# Fitting a nanobody to a DUF982 protein

An arginine sits on a loop of our target, a DUF982 domain-containing protein from Phyllobacteriaceae. It offers a partner both a positive charge and a long stalk to lean against, while nearby helices present small hydrophobic side chains. Our binder is a nanobody. Nothing here was assayed: every structure and every effect on binding is a model's prediction.

Target sequence: MDRLQFFSPVRVSLGSGHPVQEIDSVAEATVFLRNWPVGRRGPVYLCAVNCCAAAMNGQMSAEEVRKSFSSFARITGLLRDRAQSPISRDAYGGALPNRPASESQ

Starting nanobody: QVQLVESGGGLVQAGGSLRLSCAASGLTSDDVIIAWFRRAPGKEREFVAAIPLLDDVTYYADSVKGRFTISRDHAKNTVSLQMNSLRPEDTAVYYCAAVVVSDNTSGDLESDYQYWGQGTRVTVSA

Structure prediction before any mutation:
Amino acid sequence: MDRLQFFSPVRVSLGSGHPVQEIDSVAEATVFLRNWPVGRRGPVYLCAVNCCAAAMNGQMSAEEVRKSFSSFARITGLLRDRAQSPISRDAYGGALPNRPASESQ
Amino acid sequence: QVQLVESGGGLVQAGGSLRLSCAASGLTSDDVIIAWFRRAPGKEREFVAAIPLLDDVTYYADSVKGRFTISRDHAKNTVSLQMNSLRPEDTAVYYCAAVVVSDNTSGDLESDYQYWGQGTRVTVSA
Repeated sequence: MDRLQFFSPVRVSLGSGHPVQEIDSVAEATVFLRNWPVGRRGPVYLCAVNCCAAAMNGQMSAEEVRKSFSSFARITGLLRDRAQSPISRDAYGGALPNRPASESQ
Repeated sequence: QVQLVESGGGLVQAGGSLRLSCAASGLTSDDVIIAWFRRAPGKEREFVAAIPLLDDVTYYADSVKGRFTISRDHAKNTVSLQMNSLRPEDTAVYYCAAVVVSDNTSGDLESDYQYWGQGTRVTVSA
């Protein structure tokens, strides 16, 4: 399986009207970056892609990739990360598990 | 009125160091990204480094990683670019830029930046 899992997911949204996505592995970050619009691929995007590639080659840890991907998400305005520790025993696999407690859906 | 003023440019020999500063005034939002871009002779302006002011996570172009460090002084509302191990290809006019973050802001894309300084020249001799 994906041995390059993040210790905690990076929560991102593509903007108004888009659901929050949880990116919790190098593989998921790679897919997200591959689908990113070509005209919006700046230098920080390229660094995130290179970090994902380095981790796939065993030259970078999954947590280093998580930080690089979070940086990409933050500088592009995608980040929906709130300081919330998941409680694994009560976590849902569905739409809610890392949402801030004040949101309803 | 937003103003960005760069300083610290000059002539330096290859292998040397320079420290650029950007003094920002008139910003009324805390959710701002400040970045450095540069324009080498005959080339398009390119991203160098950025720092969002709400957190201290820094961003660098691959060509400067490990040699340049962007940082800020919270007390003075200034952003600095420490440039070490300079090479002749680092010769450029360096610009400080700022953007107030909104839903569709990309802090590494030149076209999204709202405010620009006049630039400071850095020349690295061989």

Numbering runs sequentially along each chain, without an antibody scheme. At the start, the binder's third recognition loop, CDR3, surrounds target Arg40 with Asn104, Ser106, Leu109 and Asp112, while its Asp108 lies against target Gly42, Pro43 and Val44. Binder Ile33 and Tyr59 cover target Ile75, and binder Asp55 pairs with target Arg74. Each mutant is built on the best design so far, the incumbent, and compared with it.

## 1. Aspartate 112 to glycine

Predicted binding to the target is reduced after changing aspartate 112 to glycine. The CDR3 aspartate forms a salt bridge with target Arg40, and without it the model cannot place the binder reliably. Glycine removes the charge and loosens the backbone, either of which could hurt. Asp112 stays.

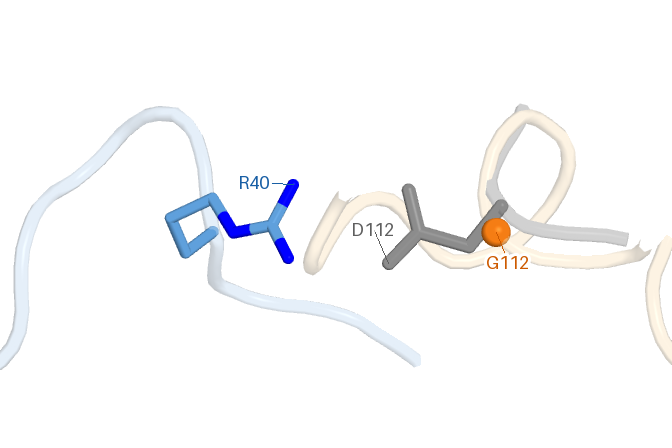
Aspartate 112 to glycine beside target Arg40, with the old side chain gray, the new residue orange and the target blue. These views use one predicted model apiece and draw its polar contacts as dashes; the description keeps to bonds found in a majority of the models.

## 2. Isoleucine 33 to asparagine

Here isoleucine 33 to asparagine lowers computed binding. In the incumbent, this CDR1 residue rests on target Ile75, one hydrocarbon against another. The mutant has no dependable pose, plausibly because a polar amide makes a poor cover for that surface, and the edit is dropped.

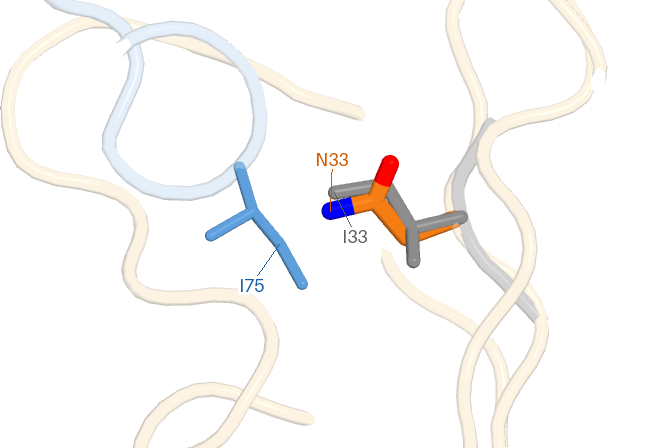
Isoleucine 33 to asparagine, with target Ile75.

## 3. Leucine 109 to glutamate

Carrying leucine 109 to glutamate, the binder is predicted to bind less well than the incumbent. The CDR3 leucine lies against target Arg40. An acid might seem a natural partner, yet no convincing complex emerges, suggesting that this position needs nonpolar contact more than charge. Leucine remains.

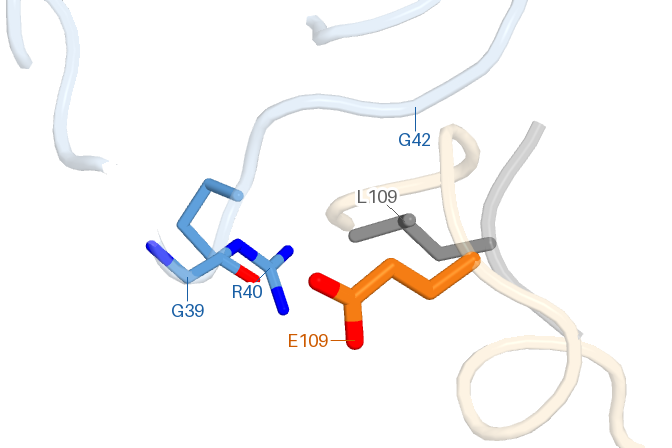
Leucine 109 to glutamate, near target Gly39, Arg40 and Gly42.

## 4. Serine 111 to glutamate

For serine 111 to glutamate, the model expects binding to rise. Neither version of this CDR3 residue holds a lasting target contact, but the binder moves. Its Pro52, Leu54 and Asp55 gain contacts with target Ile75, Arg74 and Ser71, respectively. Its Asn104 and Leu109 release target Arg40, and its Gly107 loses a backbone hydrogen bond to target Ile75.

Extra negative charge may suit this arginine-rich site, though the contacts offer no direct explanation. The mutant becomes the incumbent.

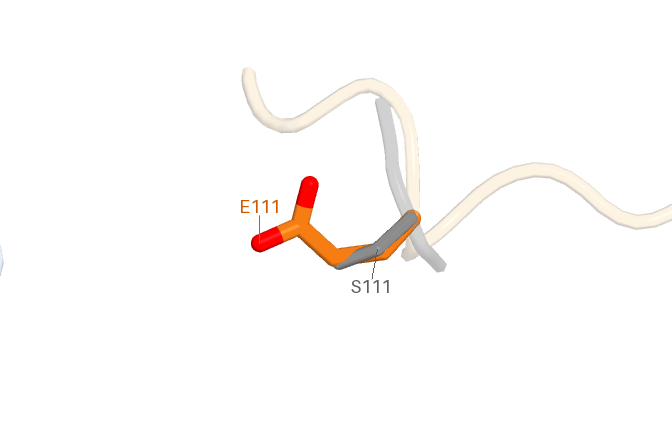
Serine 111 to glutamate, with no target residue near enough to draw.

## 5. Threonine 58 to proline

With threonine 58 to proline in place, the modelled binder underperforms the incumbent. The CDR2 threonine only grazes target Cys47, and proline finds no regular partner. Binder Gly107 and Leu109 recover their contacts, but binder Pro52 leaves target Ile75, and binder Asp55 and Val57 leave target Ser71. Proline's constrained backbone may distort CDR2, so the cost could be indirect. Threonine is kept.

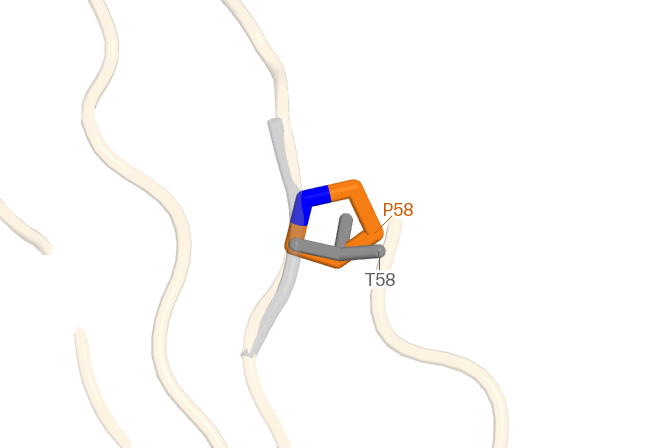
Threonine 58 to proline, with no target residue in drawing range.

## 6. Tyrosine 59 to valine

Predicted binding is about unchanged after swapping tyrosine 59 to valine. The CDR2 tyrosine touches target Val44, Cys47 and Ile75 and hydrogen-bonds to Ser71. Valine still reaches Val44, Ser71 and Ile75, in a shifted pose that trades other CDR2 contacts for framework and CDR3 ones. The tyrosine's hydrogen bond therefore seems dispensable, but with no gain the incumbent stands.

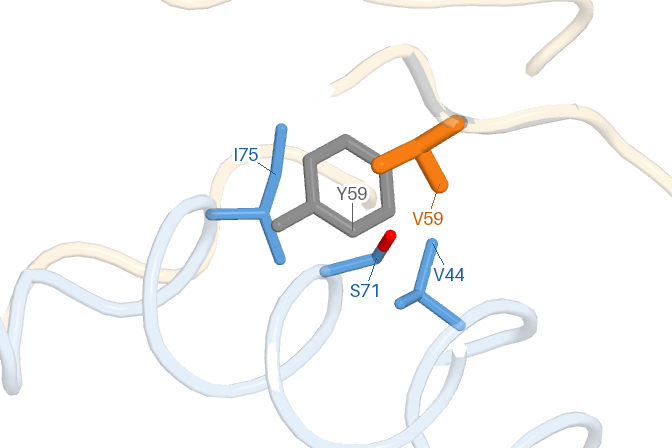
Tyrosine 59 to valine, among target Val44, Ser71 and Ile75.

## 7. Serine 106 to methionine

Here serine 106 to methionine sharply lowers predicted binding. The small CDR3 serine hydrogen-bonds to target Arg40, whereas the mutant cannot be docked with confidence. Beyond losing the hydroxyl, methionine probably needs more room than this spot offers. The edit is discarded.

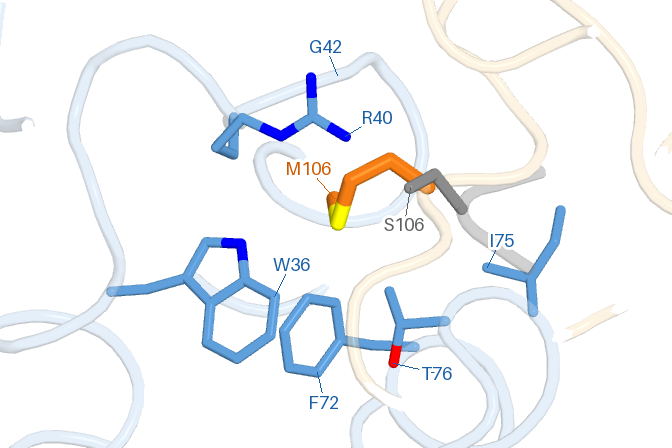
Serine 106 to methionine, with target residues including Trp36, Arg40, Phe72 and Ile75.

## 8. Leucine 54 to glutamine

Carrying leucine 54 to glutamine, the binder is roughly level with the incumbent in computed binding. Both side chains lean on target Arg74 from CDR2, and glutamine adds a hydrogen bond to it as the pose adjusts. That bond may only repay the cost of pulling an amide out of water. Leu54 is retained.

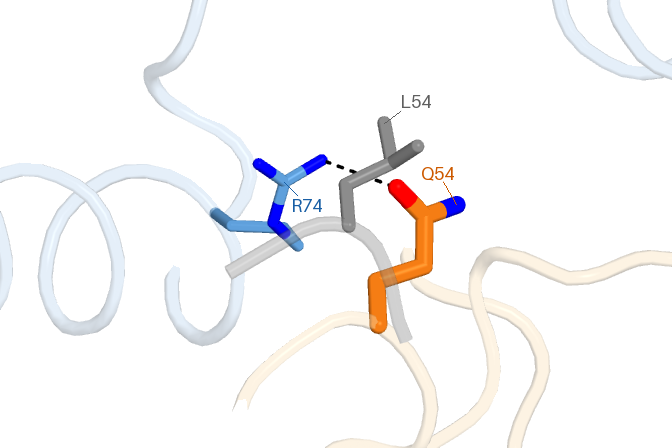
Leucine 54 to glutamine, beside target Arg74.

## 9. Tyrosine 59 to methionine

For tyrosine 59 to methionine, the model expects binding to hold. Methionine gives up target Val44 and Cys47 and lies along Ser71, Arg74 and Ile75. The binder resettles, with its Phe47 taking over from its Pro52 on target Ile75, among other exchanges. A flexible hydrophobic chain apparently does about as well as tyrosine, and the incumbent is unchanged.

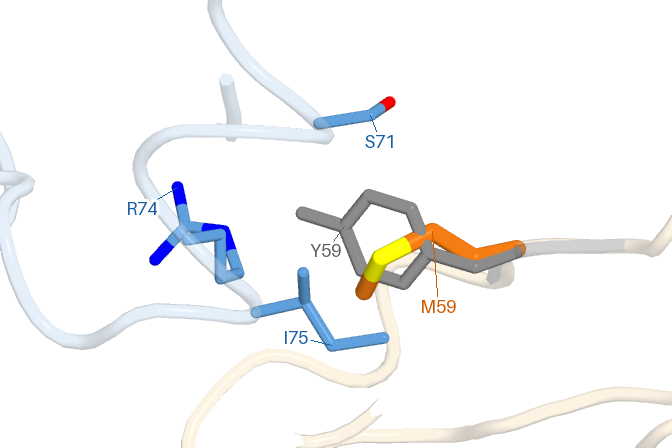
Tyrosine 59 to methionine, with target Ser71, Arg74 and Ile75.

## 10. Valine 101 to leucine

With valine 101 to leucine in place, the binder is predicted to outbind the incumbent. Valine sits against target Ile75, while the longer leucine just brushes Arg74, Ile75 and Arg80. The benefit may arise elsewhere in CDR3: in the new pose, Gly107 regains its backbone bond with target Ile75, and Asp108 adds hydrogen bonds to the backbone of target Gly42 and Tyr45. Some CDR2 packing is lost, but Leu101 is carried forward alongside Glu111.

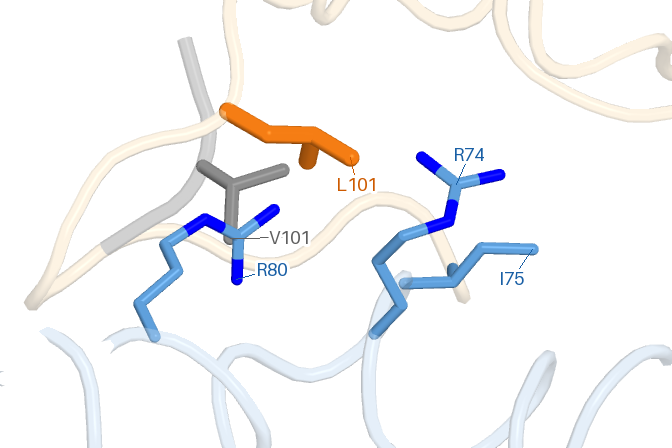
Valine 101 to leucine, near target Arg74, Ile75 and Arg80.

## 11. Aspartate 108 to tyrosine

Predicted binding is greatly reduced after changing aspartate 108 to tyrosine. The aspartate hydrogen-bonds to the backbone of target Gly42, Val44 and Tyr45, where a loop becomes a helix. The start of a helix exposes backbone NH groups, which suit a compact carboxylate. A bulky, neutral ring probably cannot substitute, and the mutant has no trustworthy pose. Asp108 stays.

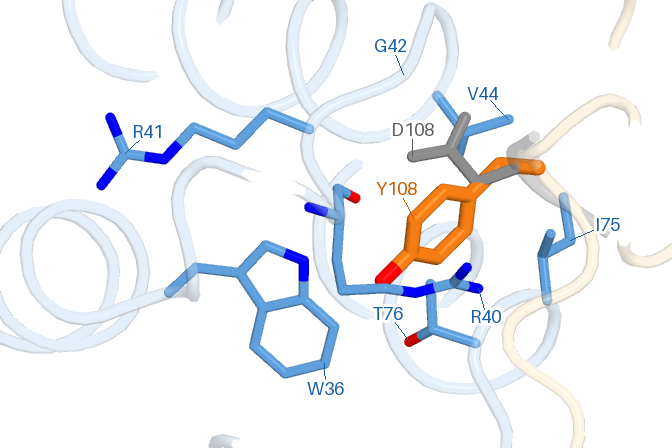
Aspartate 108 to tyrosine, with target residues including Arg40, Gly42, Val44 and Thr76.

## 12. Aspartate 112 to arginine

Here aspartate 112 to arginine lowers modelled binding severely. The salt-bridge partner of target Arg40 becomes another positive charge, and the model settles on no clear complex. Glycine's earlier result and this one both point to a need for the acid, with repulsion a likely extra penalty here. The edit is rejected.

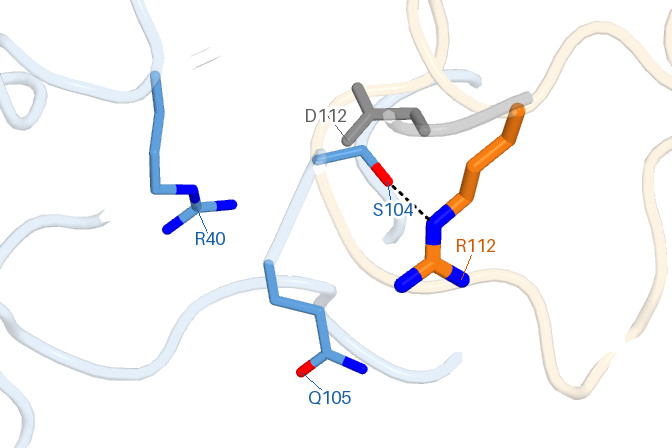
Aspartate 112 to arginine, with the target's Arg40, Ser104 and Gln105.

## 13. Tyrosine 59 to tryptophan

Carrying tyrosine 59 to tryptophan, the binder improves on the incumbent in predicted binding. The larger ring keeps target Val44 and Cys47 and adds Pro43, giving up Ile75 and the bond to Ser71. As the binder shifts, its Thr58 makes a backbone hydrogen bond to target Ser71, and its Asp55 and Val57 settle against target Arg74.

Binder Asp31 loses a salt bridge to Arg74, and target Arg40 loses both its bond to binder Ser106 and a salt bridge that binder Glu111 has picked up by now. The new packing plausibly outweighs these losses. Trp59 joins the incumbent.

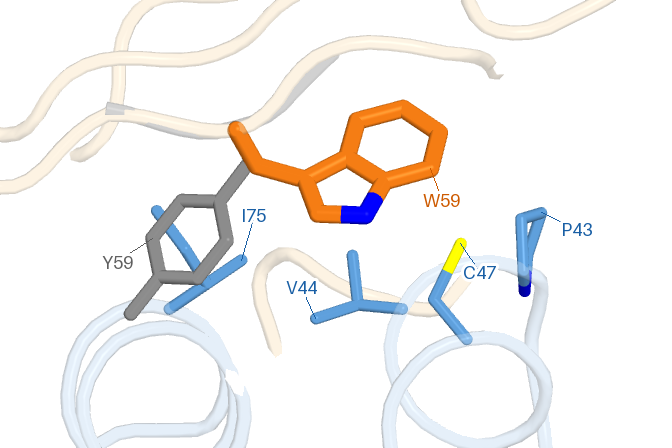
Tyrosine 59 to tryptophan, among target Pro43, Val44, Cys47 and Ile75.

## 14. Aspartate 108 to glutamine

For aspartate 108 to glutamine, the model expects binding to fall steeply. Glutamine keeps a contact with target Thr76 but none of the bonds to the backbone of Gly42, Val44 and Tyr45. The binder slides, its Trp59 leaving target Pro43 and meeting Ser68. Polarity alone seems insufficient without aspartate's charge and short reach. The incumbent stands.

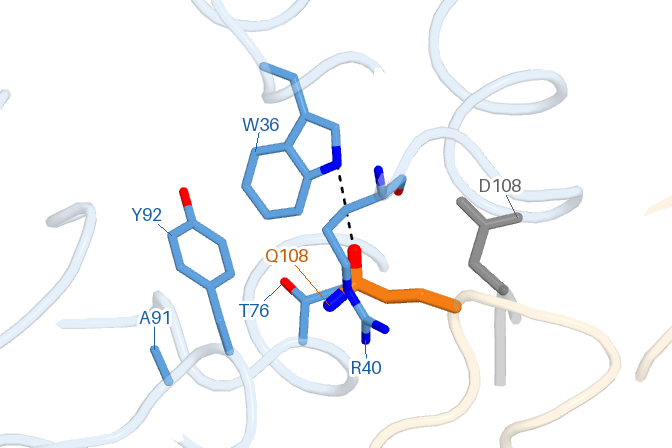
Aspartate 108 to glutamine, with target residues including Trp36, Arg40 and Thr76.

## 15. Leucine 101 to aspartate

With leucine 101 to aspartate in place, the binder is predicted to trail the incumbent by a wide margin. Leucine now rests against target Arg80, but offering that arginine an acid leaves the binder's placement unresolved. Burying a charge near target Ile75 may be too costly where both valine and leucine fit. Leucine is kept.

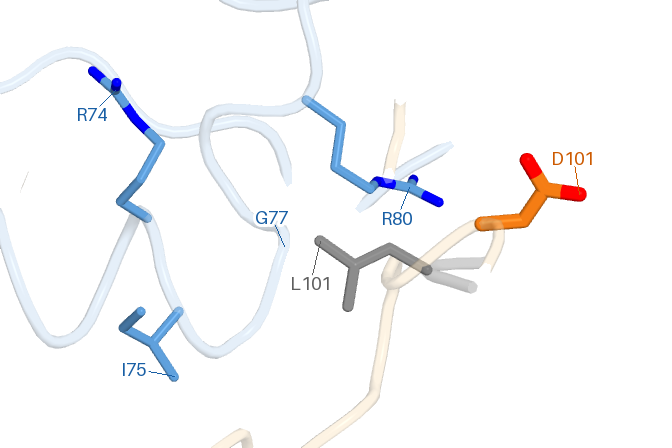
Leucine 101 to aspartate, near target Arg74, Ile75, Gly77 and Arg80.

## 16. Leucine 109 to phenylalanine

Computed binding is reduced after changing leucine 109 to phenylalanine. Both residues lie against target Arg40, though binder Asp55 loses its packing on target Arg74. The contacts explain little here; perhaps the rigid ring fits less comfortably than leucine's branched chain. The edit is left behind.

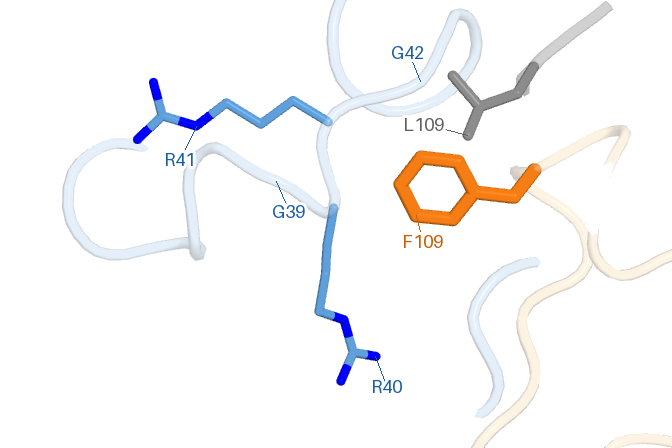
Leucine 109 to phenylalanine, beside target Gly39, Arg40, Arg41 and Gly42.

## What this target wants

The best design is mutant 13, which combines serine 111 to glutamate, valine 101 to leucine and tyrosine 59 to tryptophan. Its interface is modelled with confidence, and its predicted binding is far better than that of the start.

Final nanobody: QVQLVESGGGLVQAGGSLRLSCAASGLTSDDVIIAWFRRAPGKEREFVAAIPLLDDVTWYADSVKGRFTISRDHAKNTVSLQMNSLRPEDTAVYYCAAVVLSDNTSGDLEEDYQYWGQGTRVTVSA

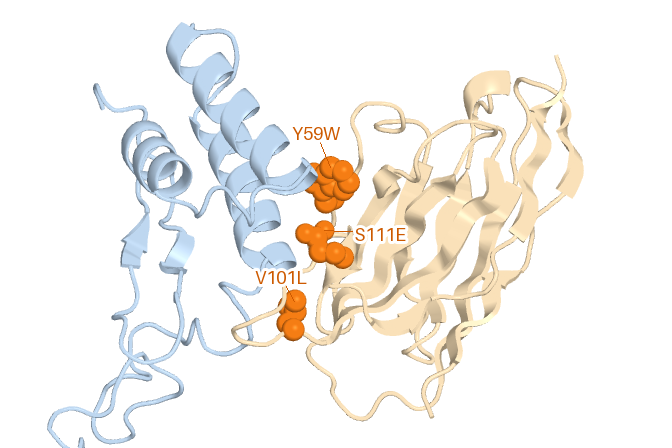
The final complex, with the target pale blue, the binder pale orange and side chains that differ from the start as orange spheres.

The predictions favor precisely placed acids in CDR3. Binder Asp108 holds the target backbone at Gly42, Val44 and Tyr45. Binder Asp112 is preferred to both alternatives tried, although its salt bridge with target Arg40 is not among the final contacts. Glutamate at binder position 111 helps without a fixed partner.

They also favor hydrophobic binder side chains around those acids: Ile33 on target Ile75, Leu101 against target Arg80, Leu109 against target Arg40, and a broad tryptophan at 59 across target Pro43, Val44 and Cys47. Position 59 tolerates other hydrophobic residues, and 54 accepts glutamine.

The choices predicted to weaken the binder are replacing either aspartate, adding bulk at 106 or 109, and putting a polar amide at 33 or proline at 58. Nor does every arginine call for an acid: at binder positions 101 and 109, the predictions favor meeting it with a leucine.